The target is an Spx/MgsR family transcriptional regulator from Fluviicoccus, possibly a single domain of it.

Target sequence: MITIYGIRNCDTVKKSLRWFDDRQISYRFHDFKKEGLDEALLANWLSQRGWQALINRQGTTWRKLGLTPEMMEASALSLILANLSMIKRPLIVEDDGLPLTGFEPAIWENGFISAPGFDRGR

Starting binder sequence: SAEMLAVEKETIDLAVANGVDIKKVQRVVEEYRRLARANAGSSRAKERAADKLRRDVARLVRRHAQ

Structure prediction before any mutation:
């Protein structure tokens, strides 16, 4: 099962969903604004990737909040839970695998289409 | 250090839970780090710096609630 996390009104997320739809790859979409995010799930992503890999530091939310890397080292979980729009979008997880972040169709092609055992349309 | 990060986490989490402006929190955390590092050789002075951070954040929380 593939789950795509993001914000539906985000252009990059829309483009990502279209990429999967055009290839008939089954997924569930999780909208951060409508559904929030489970704390334990975010803690797990942080343990797997670290906050630097998960956070869009080029975005307006990061700049507006005045965050520093040290504050994130101390309290990433609480800061991200309060500001889910900082998470790089889309964030894509297959089953219990490592989260993939951003619009990366070349990586998706290799991982979801070209990989052994790929099963379209499930 | 791990001890400093723990104090920072405690106070940042409290401020976030109460909706305090993160820029104000950053300023008091920055002062704490400076004081704690300047007094790295004194457990008592480091603890006083940590207590000051806790009081400063508590003050920010109270002002925000008004």
């Amino acid at each position: 099962m593939i789950t795509i996390y993001g914000i539906r009104n985000c252009d990059t997320v829309k483009k990502s969903l279209r990429w999967f739809d055009d290839r008939q790859i089954s997924y569930r979409f999780h909208d951060f604004k409508k559904e929030g995010l489970d704390e334990a799930l975010l803690a797990n992503w942080l343990s797997q990737r670290g906050w630097q890999a998960l956070i869009n530091r080029q975005g307006t939310t990061w700049r507006k909040l005045g965050l520093t890397p040290e504050m994130m080292e101390a309290s990433a979980l609480s800061l991200i839970l309060a500001n889910l729009s900082m998470i790089k979008r889309p964030l894509i997880v297959e089953d219990d695998g490592l989260p993939l972040t951003g619009f990366e169709p070349a990586i998706w092609e290799n991982g979801f289409i070209s990989a052994p055992g790929f099963d379209r349309g499930r | 250090s791990a001890e400093m990060l723990a104090v920072e986490k405690e106070t940042i989490d409290l401020a976030v839970a109460n909706g305090v402006d993160i820029k104000k929190v950053q300023r008091v955390v920055e002062e704490y780090r400076r004081l704690a590092r300047a007094n790295a050789g004194s457990s008592r002075a480091k603890e006083r710096a940590a207590d000051k951070l806790r009081r400063d954040v508590a003050r920010l929380v109270r002002r925000h609630a008004q």

All structures and binding outcomes here are computed predictions, not measurements.

## Variant 1: V16I

V16, in the binder's first helix, packed against target S78 and L79. Modeling suggested that, upon V16I, the binder lost affinity. Isoleucine kept the same partners, so the contacts did not explain the loss, though its extra carbon may have crowded an already snug site.

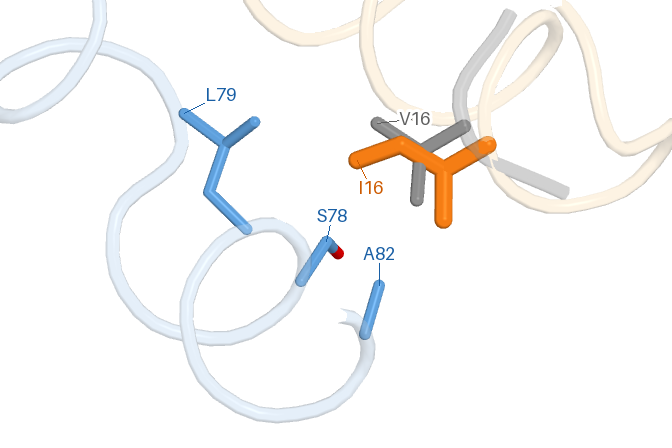
V16I near target S78, L79 and A82, with the old side chain gray, the new one orange and target residues blue. These views use one predicted model apiece and draw its polar contacts as dashes; the text follows the consensus of the predictions, so the two can differ.

## Variant 2: K9A/R33E

Binder K9, in the first helix, rested on target A74, while R33, in the second, lay against target E70. The prediction for K9A/R33E was a large setback. The binder could no longer be placed reliably on the target. Alanine removed most of the chain that had covered A74, and glutamate probably brought negative charge near E70, but either replacement could have been responsible.

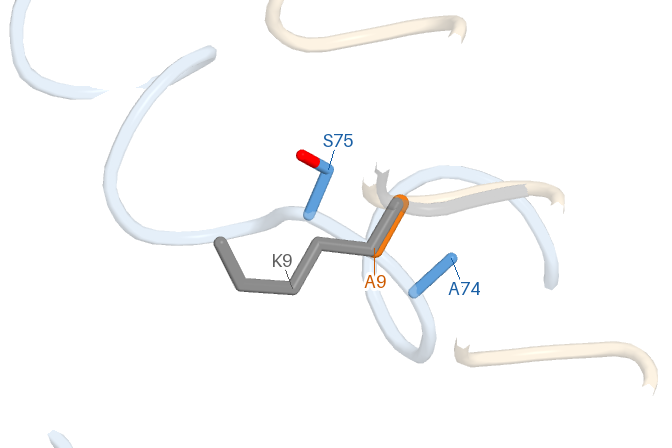
K9A, laid onto the earlier design's pose, with target A74 and S75.

## Variant 3: I12V/I22P

Binder I12, in the first helix, contacted target M71, S75 and L79, and I22, in the second, sat against target L65, L67 and L79. If tested, I12V/I22P was expected to come out far behind the starting design. No dependable binding arrangement emerged. Both replacements trimmed side chains covering a largely hydrophobic patch, and proline may also have distorted the helix.

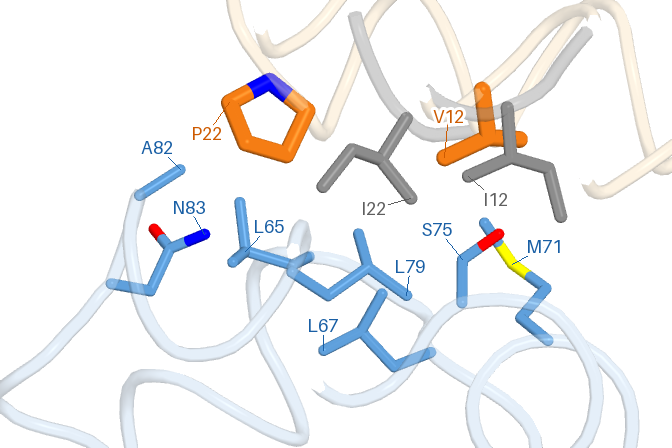
I12V/I22P with target L65, L67, M71, S75, L79, A82 and N83.

## Variant 4: E8K/R33Y

Binder E8, in the first helix, only grazed target E70 and A74, while R33 packed against E70. With E8K/R33Y, the binder was predicted to bind worse. K8 brushed target A74 and S75, and Y33 found no lasting partner. Neither new residue engaged E70, which may account for the decline: a lysine in the vicinity did not produce a salt bridge.

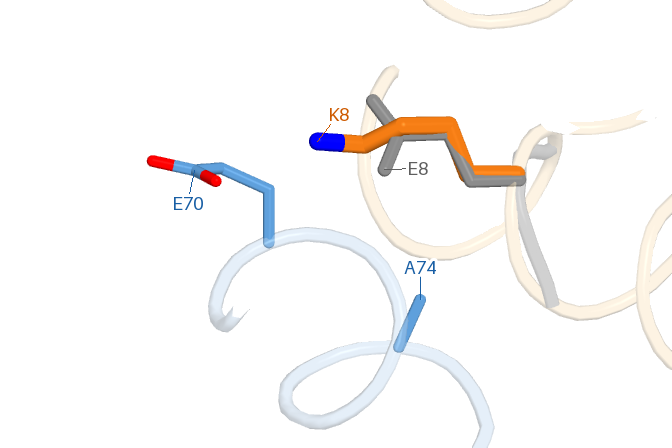
E8K with target E70 and A74.

## Variant 5: I12V

This variant isolated the shortening of binder I12, which lay against target M71, S75 and L79. Modeling suggested that I12V cost the binder much of its affinity. Its position on the target became uncertain. Valine is just one carbon smaller and similarly branched, so the site apparently needed isoleucine's full reach. This replacement alone could have accounted for variant 3, leaving the effect of I22P unknown.

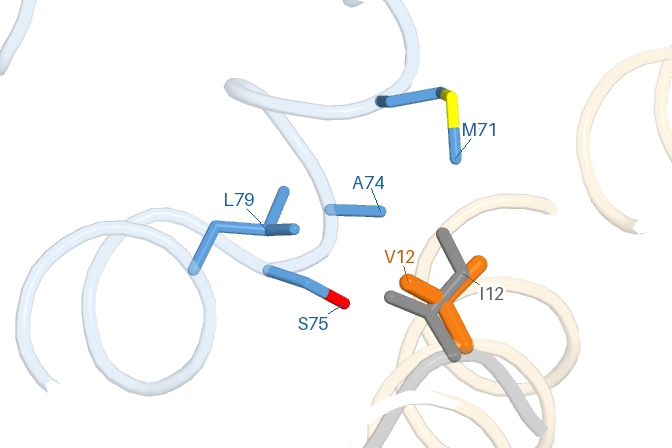
I12V with target M71, A74, S75 and L79.

## Variant 6: L5F/V25T

Binder L5, early in the first helix, lay across target E73 and A74, and V25, in the second helix, made glancing contact with target M71. The computed verdict on L5F/V25T was a large setback. The modeled complex was too uncertain to read contacts from. A rigid ring may have fitted poorly against the target helix, or threonine's hydroxyl may have disturbed nonpolar packing near M71.

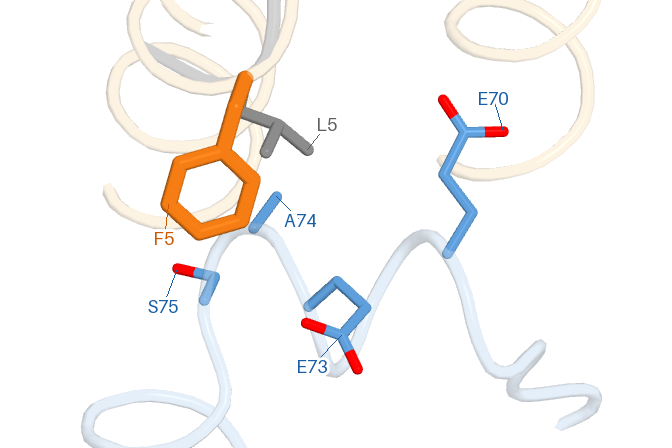
L5F, laid onto the earlier design's pose, with target E70, E73, A74 and S75.

## Variant 7: I12H

Histidine replaced binder I12, the residue nestled against target M71, S75 and L79. In a test, I12H was expected to fall far behind the starting design. The binder had no well-defined placement. A flat, polar ring probably made a poor substitute between methionine and leucine side chains. Taken with I12V, this suggested that both shape and hydrophobicity mattered here.

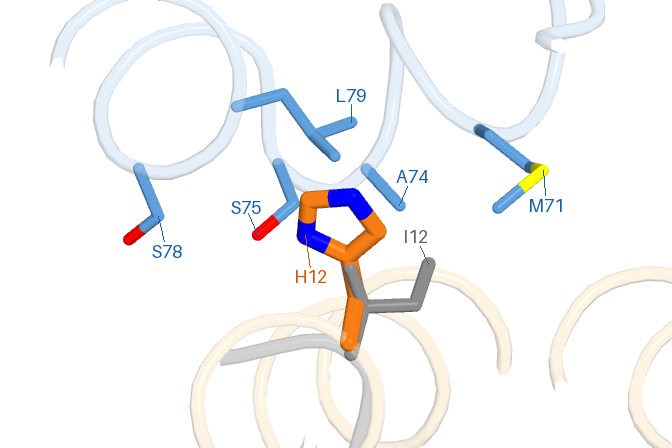
I12H, laid onto the earlier design's pose, with target M71, A74, S75, S78 and L79.

## Variant 8: Q26R

Binder Q26, in the second helix, packed against target T68 and M71. With Q26R, the binder was predicted to bind better, and this variant became the current lead. Arginine kept those contacts and added a hydrogen bond to the backbone of target G66, while binder V25 settled onto M71. Glycine leaves a loop's backbone accessible, and securing that backbone was the likely source of the gain.

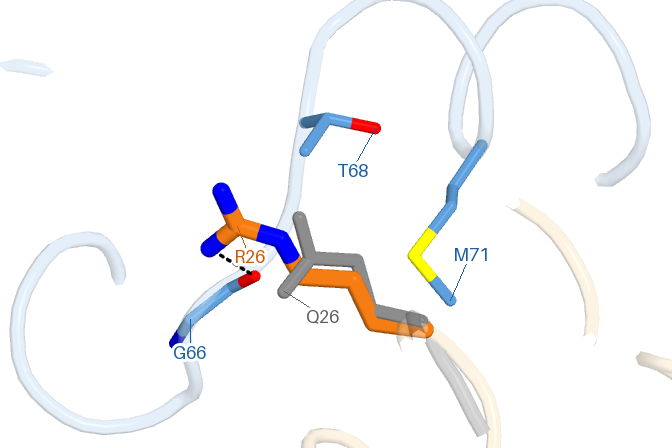
Q26R with target G66, T68 and M71.

## Variant 9: K9E/R33H

In the current lead, binder K9 still covered target A74 and R33 still met target E70. Modeling suggested that, upon K9E/R33H, affinity fell steeply. No credible complex was obtained. Both replacements shortened a long side chain and made the binder less positive near an acidic stretch of the target. As in variant 2, the effects of positions 9 and 33 could not be separated.

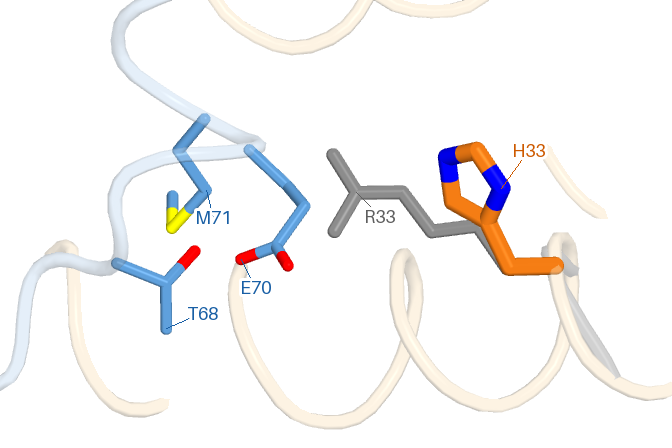
R33H, laid onto the earlier design's pose, with target T68, E70 and M71.

## Variant 10: I12R/R33E

Binder I12 sat against target M71, S75 and L79, and R33 against target E70. For I12R/R33E, the forecast was a large setback. The binder's placement was again unreliable. Forcing a charged group into the hydrophobic site at position 12 was a plausible cause, given the earlier replacements there, although repulsion between binder E33 and target E70 may have contributed.

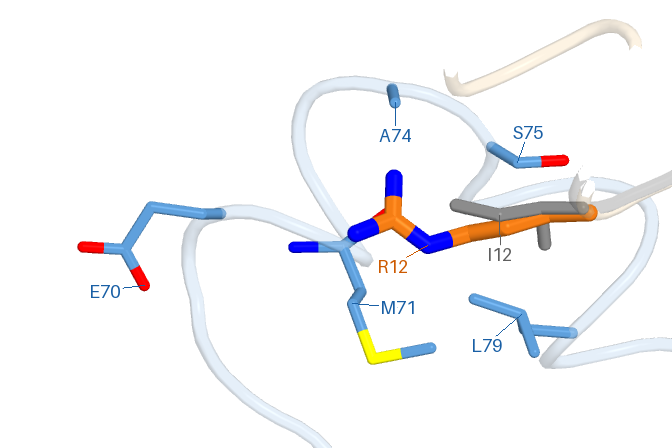
I12R, laid onto the earlier design's pose, with target E70, M71, A74, S75 and L79.

## Variant 11: R26T

Binder R26 hydrogen-bonded to the backbone of target G66 and lay along T68 and M71. If tested, R26T was expected to come out about level with the current lead, which was retained. Threonine preserved the backbone bond and the M71 contact but gave up T68. Binder V16 slipped off target L79, K23 left G66, and E8 moved against the like-charged target E70. Despite these shifts, the result suggested that the backbone bond mattered more than arginine's charge or length.

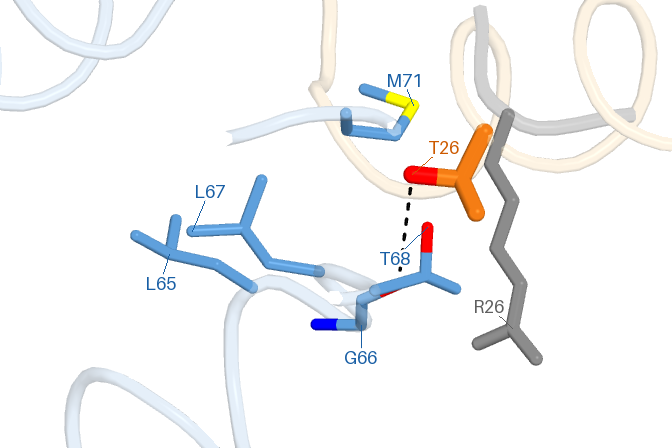
R26T with target L65, G66, L67, T68 and M71.

## Variant 12: I22M

Binder I22 occupied the patch formed by target L65, L67 and L79. With I22M, the binder was predicted to bind about equally well, and the replacement was not kept. Methionine held L67 and L79 but lost L65. A flexible hydrophobic chain apparently covered enough of these leucines to stand in for a branched one.

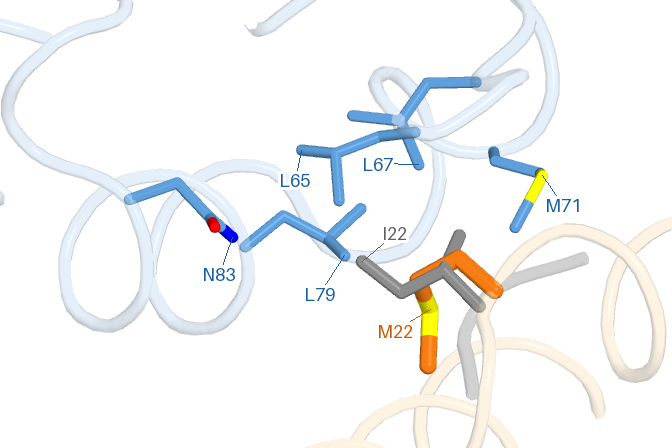
I22M with target L65, L67, M71, L79 and N83.

## Variant 13: L5F/E30Q

Binder L5 packed against target E73 and A74, while E30, in the second helix, only skimmed target T68. Modeling suggested a large loss of affinity upon L5F/E30Q. F5 kept E73 but lost A74, and Q30 remained marginal at T68. Packing on target G66 passed from binder K23 to R26. Phenylalanine was the likelier culprit, since it was shared with variant 6 and no longer covered the small alanine, but it was never tried alone.

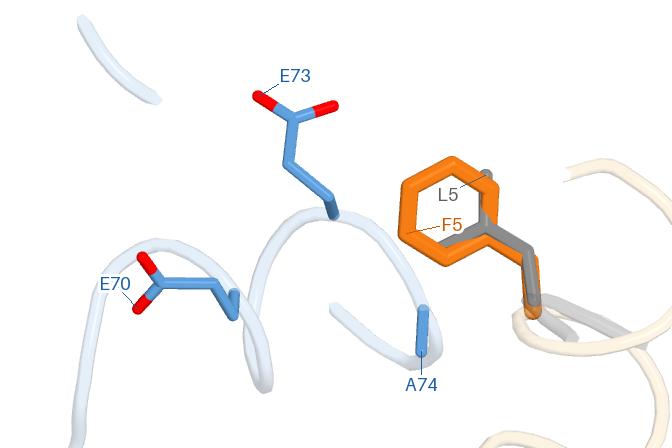
L5F with target E70, E73 and A74.

## Variant 14: E8M/R33M

Binder E8 lay at the fringe of target E70 and A74, and R33 rested against E70. The predicted result for E8M/R33M was an improvement, and this variant, which retained Q26R, became the current lead. M8 packed onto both E70 and A74, and M33 maintained the E70 contact. Binder K23 loosened from target G66, and V25 from M71.

Methionine can lie along the nonpolar stem of a glutamate, and replacing E8 also removed a possible repulsion with E70. Neither replacement could be credited separately, but the pair showed that position 33 did not have to be positive.

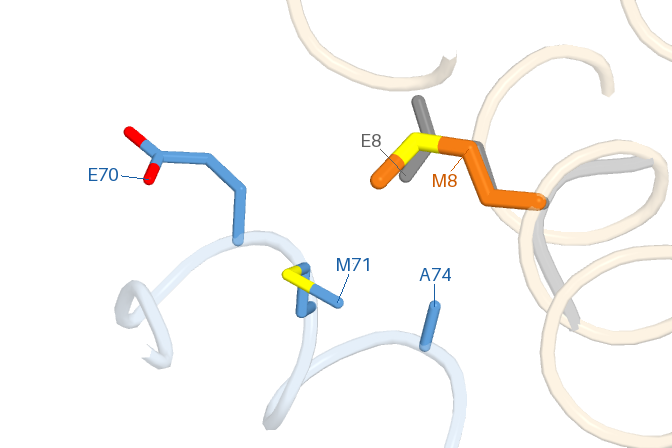
E8M with target E70, M71 and A74.

## Variant 15: K23R

Binder K23, in the second helix, now only brushed target K64 and L65. K23R was expected to finish roughly level with the current lead in a test, and it was not carried forward. Arginine packed onto L65 and binder R37 formed a salt bridge with target E70, while I22 lost its hold on target L67. The gains and the loss may have offset one another.

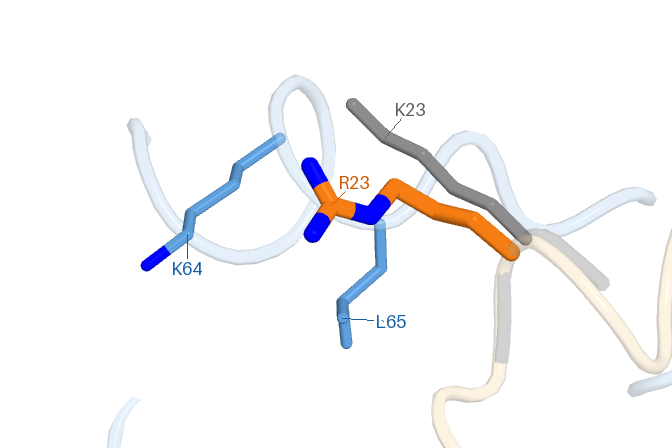
K23R with target K64 and L65.

## Variant 16: I22L/M33T

Binder I22 contacted target L65, L67 and L79, and M33 lay on target E70. With I22L/M33T, the binder was predicted to bind about as well as before, so the current lead stood. Leucine, like methionine earlier, kept L67 and L79 without L65, and T33 had no persistent contact. Unless the replacements compensated for each other, position 33 contributed little once M8 was covering E70.

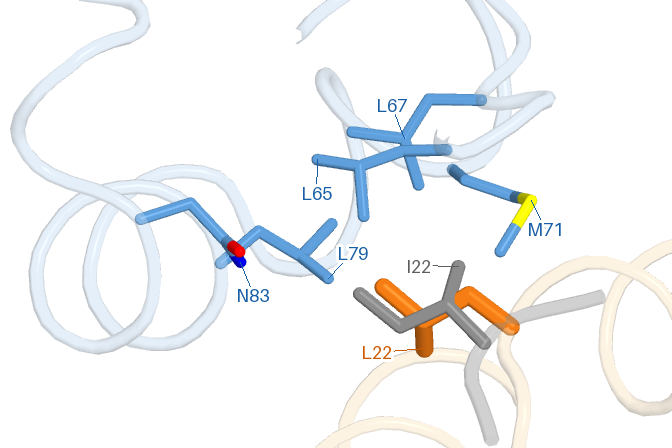
I22L with target L65, L67, M71, L79 and N83.

## Variant 17: V16D

In the current lead, binder V16 packed against target S78. Modeling suggested that, upon V16D, the binder lost a great deal of affinity. Aspartate made only faint contact with target S78, L79 and A82, although binder I22 picked up target M71. A carboxylate is costly to strip of water, and this mostly nonpolar surface probably offered little in return. Together with V16I, the result pointed to a site suited to a small, nonpolar side chain.

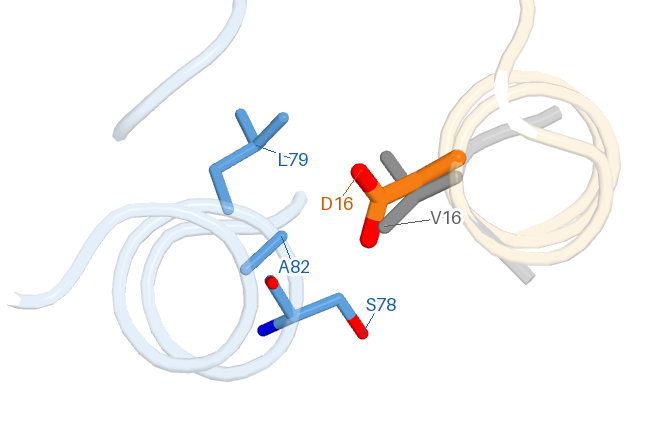
V16D with target S78, L79 and A82.

## Variant 18: K9P/V29A

Binder K9 rested on target A74, and V29, in the second helix, lightly touched target M71. The prediction for K9P/V29A was a large setback. P9 still met A74, but A29 had no stable contact and binder L5 came away from target E73 and A74. New packing of binder M8 on M71 and a salt bridge from binder R37 to target E70 did not compensate. Proline may have bent the first helix and displaced L5, though V29A could also have contributed.

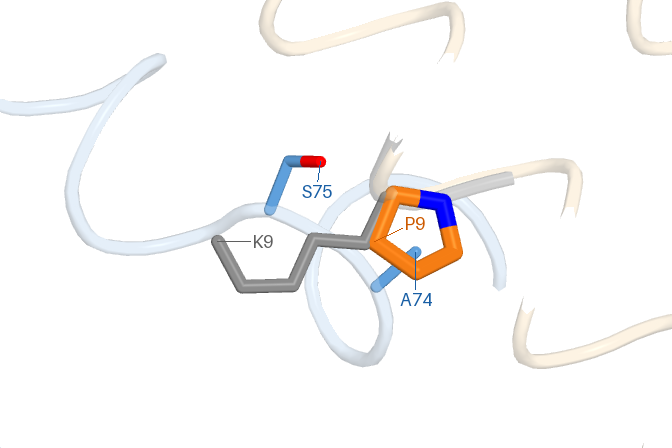
K9P with target A74 and S75.

## The final design

The best design was variant 14, which carried E8M/Q26R/R33M. It was predicted to bind far better than the starting design, with a confidently modeled interface.

Final binder sequence: SAEMLAVMKETIDLAVANGVDIKKVRRVVEEYMRLARANAGSSRAKERAADKLRRDVARLVRRHAQ

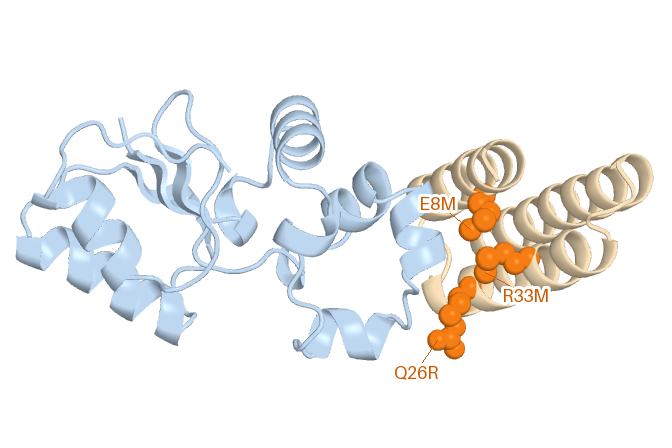
The whole final complex, with the target pale blue, the binder pale orange and side chains that differ from the start as orange spheres.

## What this target wants

The predictions favored close-fitting nonpolar side chains over target M71, A74, L79 and their neighbors. Binder I12 was the clearest requirement, as neither a shorter chain nor a polar ring could replace it. Position 16 favored valine over a larger or charged residue. Position 22 was more forgiving, accepting methionine or, in a paired replacement, leucine against target L67 and L79.

Hydrogen bonds complemented this packing. The predictions favored a residue at binder position 26 that could bond to the target's G66 backbone, with arginine and threonine about equal. Binder D13 bonded to target S75 and S78 in both the starting and final designs, but was never varied. Near target E70, the favored pair was methionine at binder positions 8 and 33, with 33 appearing the more dispensable. Lysine and arginine served about equally at position 23.

Binder L5 and K9, both lying on target A74, looked worth keeping, although they were only replaced alongside other residues. The same caveat applied to the apparent penalties for phenylalanine at position 5, glutamate at position 33 and proline in either contacting helix. The firmest warning from the predictions was against shrinking position 12 or making position 12 or 16 polar.